Engineer: The target is a sulfurtransferase from Flavobacteriales, possibly a single domain of it: MISKKISPNELTDLIHNKSDISIVDIRELYEIENDGKLDSSIHIPMGELVNKLGDIPPAEKIIFHCKSGNRSENILNFLMMNNLYQENYFTLEGGFSAIKKK

The starting binder is a nanobody: QVQLVESGGGLVQSGDSLRLSCTASGRIFSVNIMGWYRQAPGKRRELVADITESGSTKYADSVKGRFTISRDNTKDTVYLQMNSLKPEDTAVYYCNARLLVNSQDYWGKGTQVTVSS

In silico complex, binder last:
């Protein structure tokens, strides 16, 4: 099974249109301090995510991101294998770096 | 540290056209959303149009079909083509640039558009 992806352009459009989404930043705090964060994202470090799934505001799409996309894909695959995945879970293709590009 | 330089405002007659342009200068990161707001005397600033990097647009109902927003991502420049201008379009038009990281909004100084009857 492969996790569903949203492109950086799709995410920008969803934010622009004020679509019903929750954005979950699974990076470590130092990455946020160094690189910044998406405005309305919720910070749940990857190691805490399984125990804090209930803290995520319900939305039509829930988008998990890390720096490059690898960690978020891995954790969503883990959720699928452990029957914790929901159909509205997505990863951000290319991660935070793809939004904060030159 | 994004600076916005607007141009293209002026005095025109009803029915005329104007084209506004705005260039974002600065370093480091692309501007995710660019747009135009306007403010008439005694009124609140309102969105006229904005456009994402991918070209997705939004327009105020009062300008749909008359105004067209576009952008050149290679120059970080946004344009507003204003056709069929009406006296009600008289306002100061402000360029806006928005970066989604840390909710960074930047505003131009504004350019006056005056439409006489």
């Amino acid at each position: 099974m492969i996790s569903k992806k949203i492109s950086p352009n799709e995410l920008t459009d969803l934010i622009h249109n004020k679509s019903d989404i929750s954005i979950v930043d699974i990076r470590e705090l130092y990455e946020i301090e160094n690189d910044g964060k998406l405005d309305s994202s919720i910070h749940i470090p990857m190691g805490e995510l399984v125990n804090k799934l209930g803290d995520i505001p319900p939305a039509e799409k829930i988008i998990f991101h890390c720096k490059s996309g690898n960690r978020s894909e891995n954790i969503l695959n883990f959720l699928m294998m452990n029957n914790l995945y929901q159909e509205n879970y997505f990863t951000l293709e290319g991660g935070f770096s793809a939004i904060k590009k030159k | 540290q994004v600076q916005l330089v607007e141009s293209g405002g002026g005095l025109v007659q009803s029915g005329d056209s104007l084209r506004l342009s705005c260039t974002a200068s600065g370093r480091i990161f692309s501007v995710n959303i660019m747009g135009w707001y306007r403010q008439a005397p005694g009124k609140r600033r309102e969105l006229v149009a904005d456009i994402t990097e991918s070209g997705s647009t939004k327009y105020a109902d009062s300008v749909k079909g008359r105004f067209t927003i576009s952008r050149d991502n290679t120059k970080d420049t946004v344009y507003l083509q204003m056709n069929s201008l009406k006296p009600e379009d008289t306002a100061v038009y402000y360029c806006n640039a928005r970066l989604l990281v840390n909710s960074q909004d930047y505003w131009g100084k504004g350019t006056q558009v005056t439409v006489s009857s």

Where does it sit?

Analyst: The site spans the target's helical residues N9, T12, D13, I15, H16, N17, D35, F96 and I99, and its loop stretches G36 to D39 and K100 to K102. Numbering is sequential along each chain, with no antibody scheme. All structures and binding outcomes here are computational estimates, and none has been measured.

Engineer: Is the binder's L100H variant better, worse or the same as the starting design?

Analyst: Far worse, by prediction. L100, in CDR3, rests against the target's T12 and I15 and shares a backbone hydrogen bond with its D39. Histidine yields no reliable bound arrangement, perhaps because a polar ring suits this greasy patch poorly. Leucine stays.

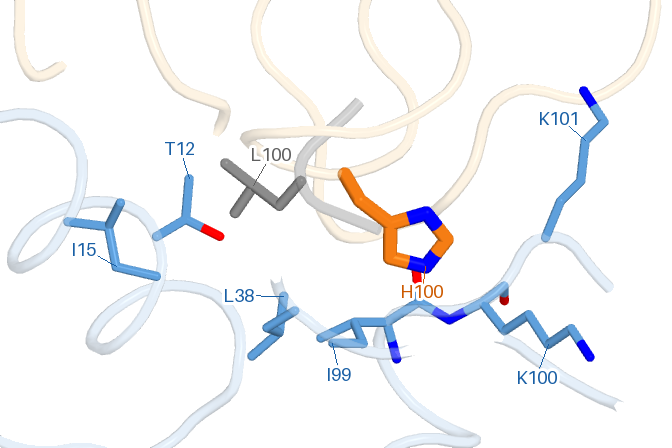
L100H is shown with the old side chain gray, the new one orange, and target residues including T12, I15 and L38 blue. Only one of the repeated predictions is pictured each time, with dashes for its possible hydrogen bonds; the text goes by what most predictions agree on, which may be fewer bonds.

Engineer: Explain what S56L does to binding.

Analyst: It leaves predicted binding about unchanged. S56, in CDR2, only grazes the target's D13 and H16. Leucine leans on D13, but a hydrocarbon probably gains little beside a carboxylate. The substitution is not kept.

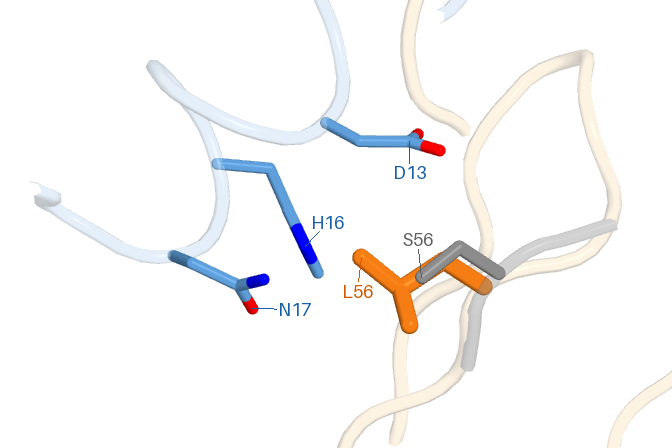
S56L is shown with the target's D13, H16 and N17.

Engineer: True or false: compared with the starting design, T57V/L100Y changes binding very little.

Analyst: False; modelled binding deteriorates sharply. The binder's T57 hardly meets the target's H16, while L100 lies on T12 and I15. The variant cannot be placed with confidence and is dropped. Tyrosine may be too bulky, although the two substitutions are not separated.

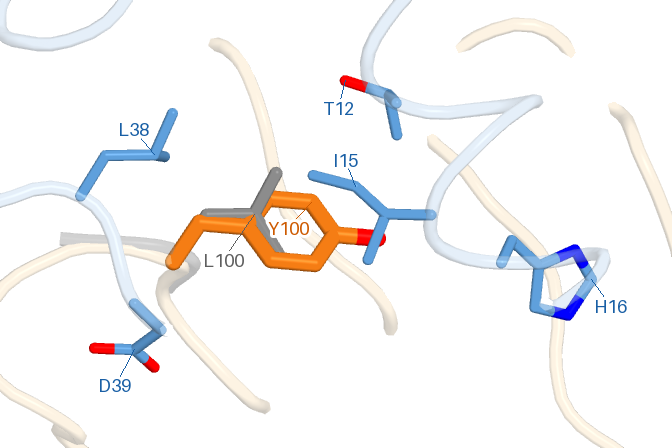
L100Y is shown with target residues including T12, I15 and D39.

Engineer: Is complex formation favored or disfavored by S54V?

Analyst: Disfavored, in the prediction. S54, in CDR2, touches the target's N9 and hydrogen-bonds to D13. Valine keeps the N9 contact but has no hydroxyl for D13, which may explain the decline. Elsewhere, the binder's S56 gains a bond to D13, and its S30 loses a backbone bond to the target's K101. Serine stays.

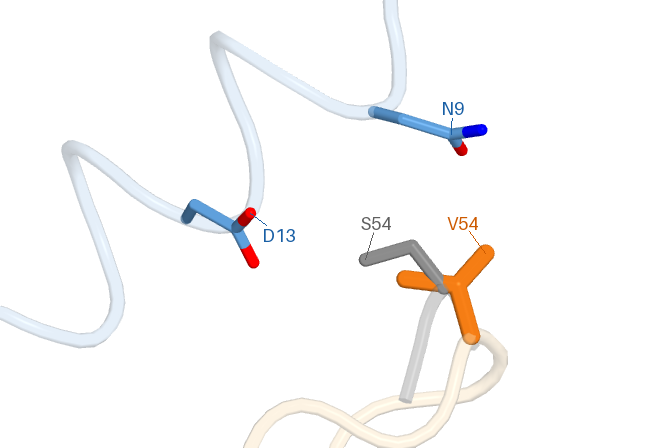
S54V is shown beside the target's N9 and D13.

Engineer: If I28N/L100A were the only difference from the starting design, would binding remain the same?

Analyst: No, it is expected to fall greatly. I28, in CDR1, merely brushes the target's K102, and the variant has no dependable bound structure. Alanine may be too short to cover the target's T12 and I15 as leucine does, but I28N could contribute. Neither is kept.

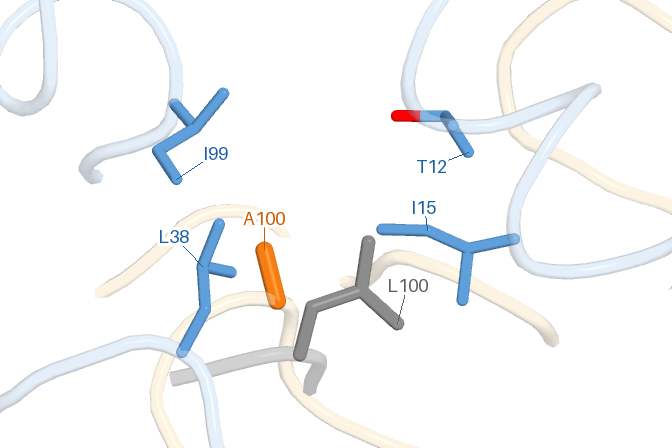
L100A is shown among the target's T12, I15, L38 and I99.

Engineer: Is the S30D variant a stronger binder than the starting design?

Analyst: No, it is computed to be roughly equivalent. Aspartate at this CDR1 position keeps a hydrogen bond to the backbone of the target's K101, loses the backbone-to-backbone one, and touches K100. The binder's F29 shifts from K100 to K102. These exchanges may cancel, and serine stays.

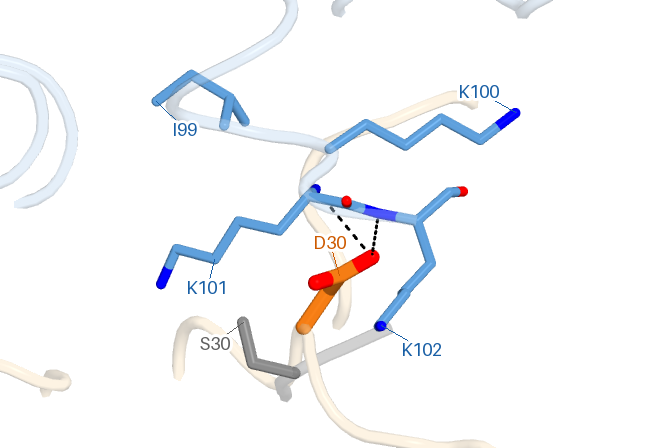
S30D is shown with the target's I99 through K102.

Engineer: Is D50R/L100Q better, worse or the same as the starting design?

Analyst: Much worse, as modelled. D50, in CDR2, lies against the target's H16 and hydrogen-bonds to it. Arginine reverses that residue's charge, while glutamine brings a polar amide where leucine meets the target's T12 and I15. Either could hurt, and no trustworthy complex emerges. Both are discarded.

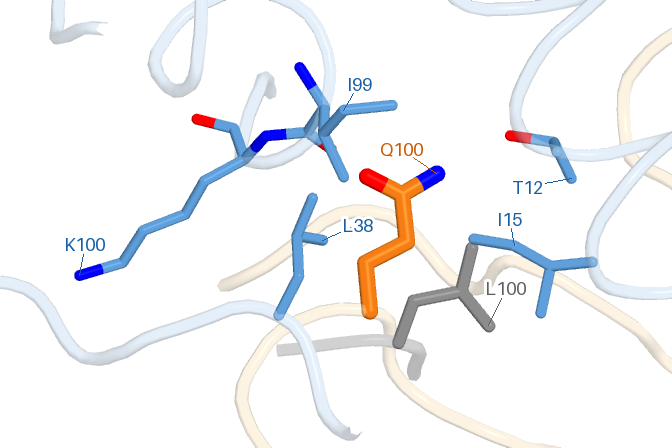
L100Q is overlaid on the earlier design's pose, near target residues including T12 and I15.

Engineer: What does S56N do to binding?

Analyst: It enhances predicted binding. Where serine scarcely reaches the target, asparagine rests on D13 and hydrogen-bonds to H16 and N17. Leucine also reaches D13 without benefit, so the amide's polar contacts are the likely gain. This becomes the best design so far.

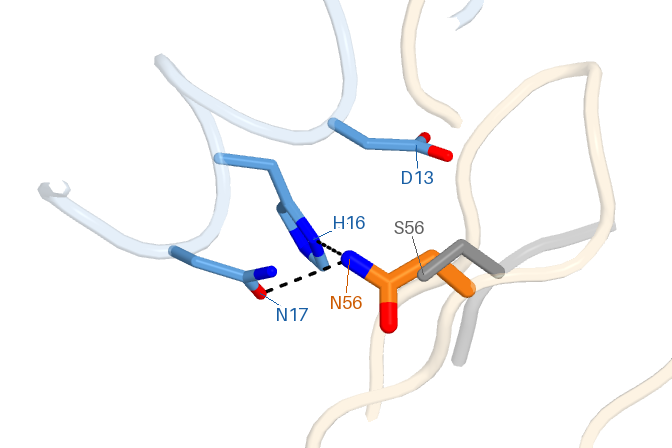
S56N is shown beside the target's D13, H16 and N17.

Engineer: True or false: adding S103G to that design changes binding very little.

Analyst: True, according to the prediction. S103, in CDR3, touches and hydrogen-bonds to the target's D39, whereas glycine hardly contacts it. That bond seems to be worth little, perhaps because water can replace it. Serine is retained.

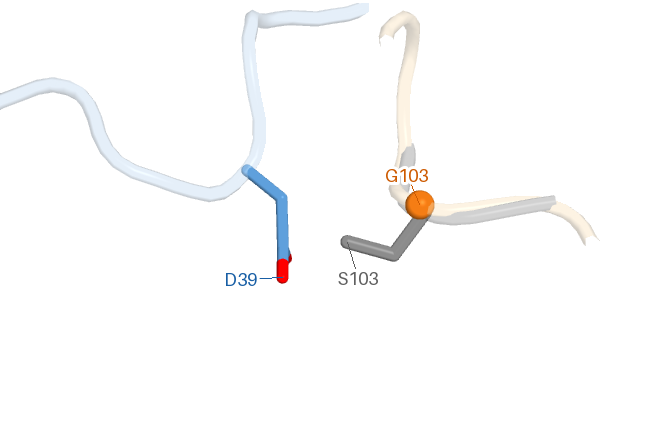
S103G is shown next to the target's D39.

Engineer: Does F29W/L100D favor or disfavor complex formation?

Analyst: It is predicted to disfavor it heavily. In the best design so far, F29 of CDR1 lies along the target's K100, K101 and K102, and L100 covers T12 and I15. The variant finds no convincing placement. Burying a charge at position 100 is plausibly costly, though tryptophan's share is unknown. Neither carries forward.

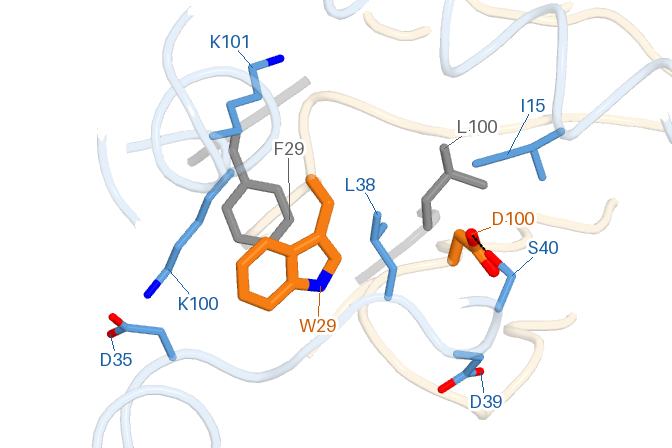
F29W/L100D is shown with target residues including I15, D39, K100 and K101.

Engineer: If D50L were the only difference from the best design so far, would binding remain the same?

Analyst: No, computed binding drops steeply. Leucine cannot make aspartate's hydrogen bond to the target's H16, and the bound arrangement becomes uncertain. This single substitution suggests that H16 needs a polar partner here, so D50 stays.

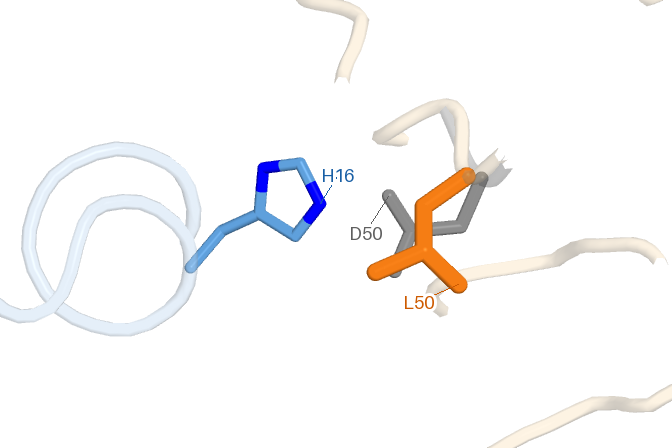
D50L is overlaid on the earlier design's pose, beside the target's H16.

Engineer: Is the N56H variant a stronger binder than the best design so far?

Analyst: No, it is predicted to be weaker. Histidine keeps the hydrogen bond to the target's N17 but loses the one to H16 and the packing against D13. The binder's S30 also loses its backbone bond to the target's K101. The ring probably fits less well than the amide, and asparagine stays.

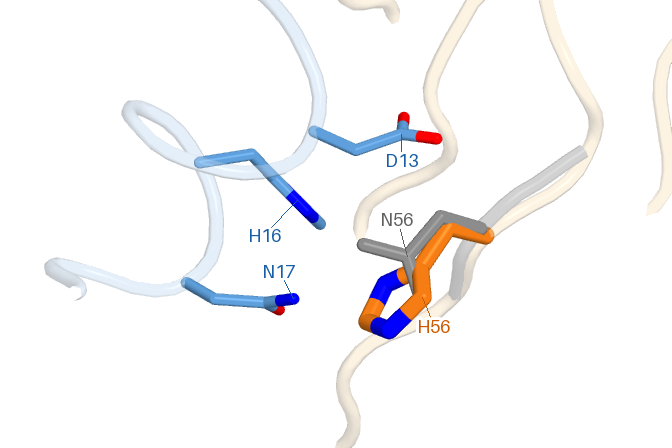
N56H is shown with the target's D13, H16 and N17.

Engineer: Is V31I/T57S better, worse or the same as the best design so far?

Analyst: Better, by prediction. The contacts do not explain why: neither residue at the binder's position 31 steadily touches the target, and both at 57 only skim its H16. Neither substitution can be credited alone. Both join S56N in the best design so far.

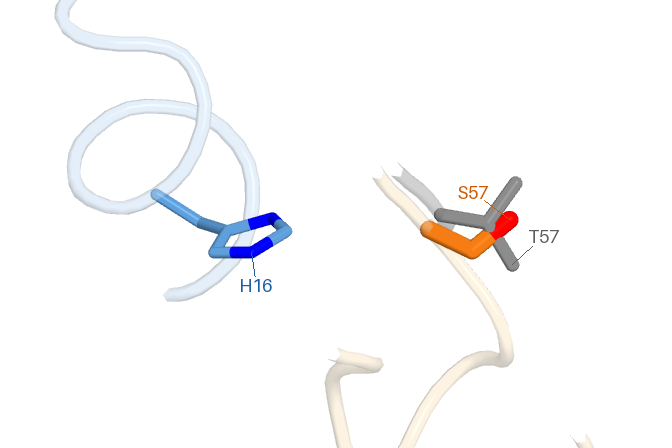
T57S is shown near the target's H16.

Engineer: Explain what I33Y does to binding.

Analyst: It severely impairs modelled binding. I33, in CDR1, sits against the target's H16. Tyrosine keeps that contact, touches the target's T12 and hydrogen-bonds to its backbone, while the binder's N56 loses its packing on D13. Despite the added contacts, the ring may disturb a close fit. Isoleucine stays.

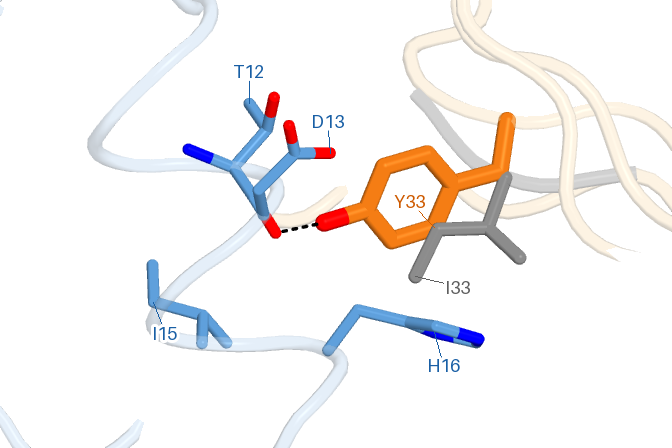
I33Y is shown with the target's T12, D13, I15 and H16.

Engineer: True or false: compared with the best design so far, I33L changes binding very little.

Analyst: False; predicted binding deteriorates greatly. Leucine still touches the target's H16. The binder's E53 gains a salt bridge to K102 and its N102 meets G36, while its V101 loses contact with K100. These shifts do not clearly explain so large a loss, but together with the tyrosine result they suggest that isoleucine's particular shape matters. It is retained.

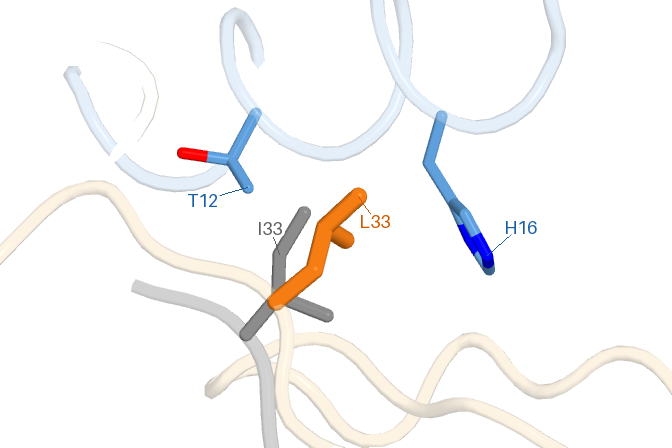
I33L is shown beside the target's T12 and H16.

Engineer: Is complex formation favored or disfavored by F29Y/N56Y?

Analyst: Disfavored, as computed. The binder's Y29 meets the target's K100 and K101 just as phenylalanine does. Y56 spreads over the target's D13, H16 and N17 and hydrogen-bonds to N17, but lacks asparagine's bond to H16. That echoes N56H, although F29Y may contribute. Neither is kept.

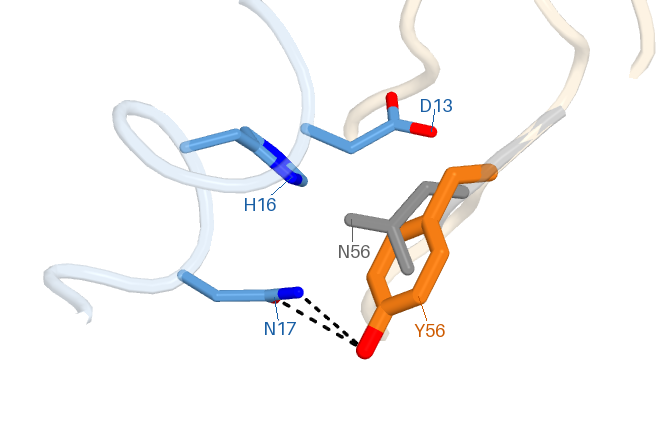
N56Y is shown with the target's D13, H16 and N17.

Engineer: Which design is best overall?

Analyst: The V31I/S56N/T57S design: QVQLVESGGGLVQSGDSLRLSCTASGRIFSINIMGWYRQAPGKRRELVADITESGNSKYADSVKGRFTISRDNTKDTVYLQMNSLKPEDTAVYYCNARLLVNSQDYWGKGTQVTVSS

It is predicted to bind far better than the starting design, with moderate confidence in the modelled interface.

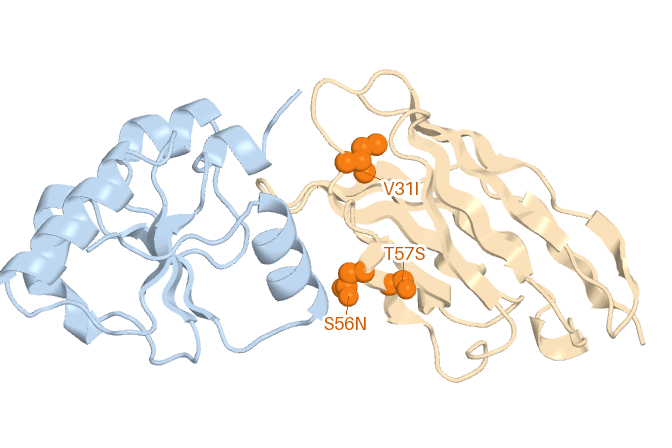
The whole complex is shown with the target pale blue, the binder pale orange, and the V31I, S56N and T57S side chains as orange spheres.

Engineer: What does this target want from a binder?

Analyst: The predictions favor compact polar side chains around the target's D13 and H16. The binder's T52 and S54 offer hydroxyls to D13, its D50 and N56 hydrogen-bond to H16, and its K58 bonds to that histidine's backbone. They also favor two closely fitted aliphatic residues in the binder: I33 against H16, and L100 against T12 and I15. The binder's I31 and S57 help as a pair, for reasons that are unclear.

The target's loops meet the binder's F29, S30, V101, N102 and S103. Of these, S30 tolerates aspartate and S103 glycine, while the others are never changed alone.

The predictions argue against swapping the binder's D50 or S54 for a hydrocarbon, putting a ring at 56, or reshaping I33, even to leucine. They also favor leaving L100 alone, since every design replacing it fares far worse, though only L100H isolates that position.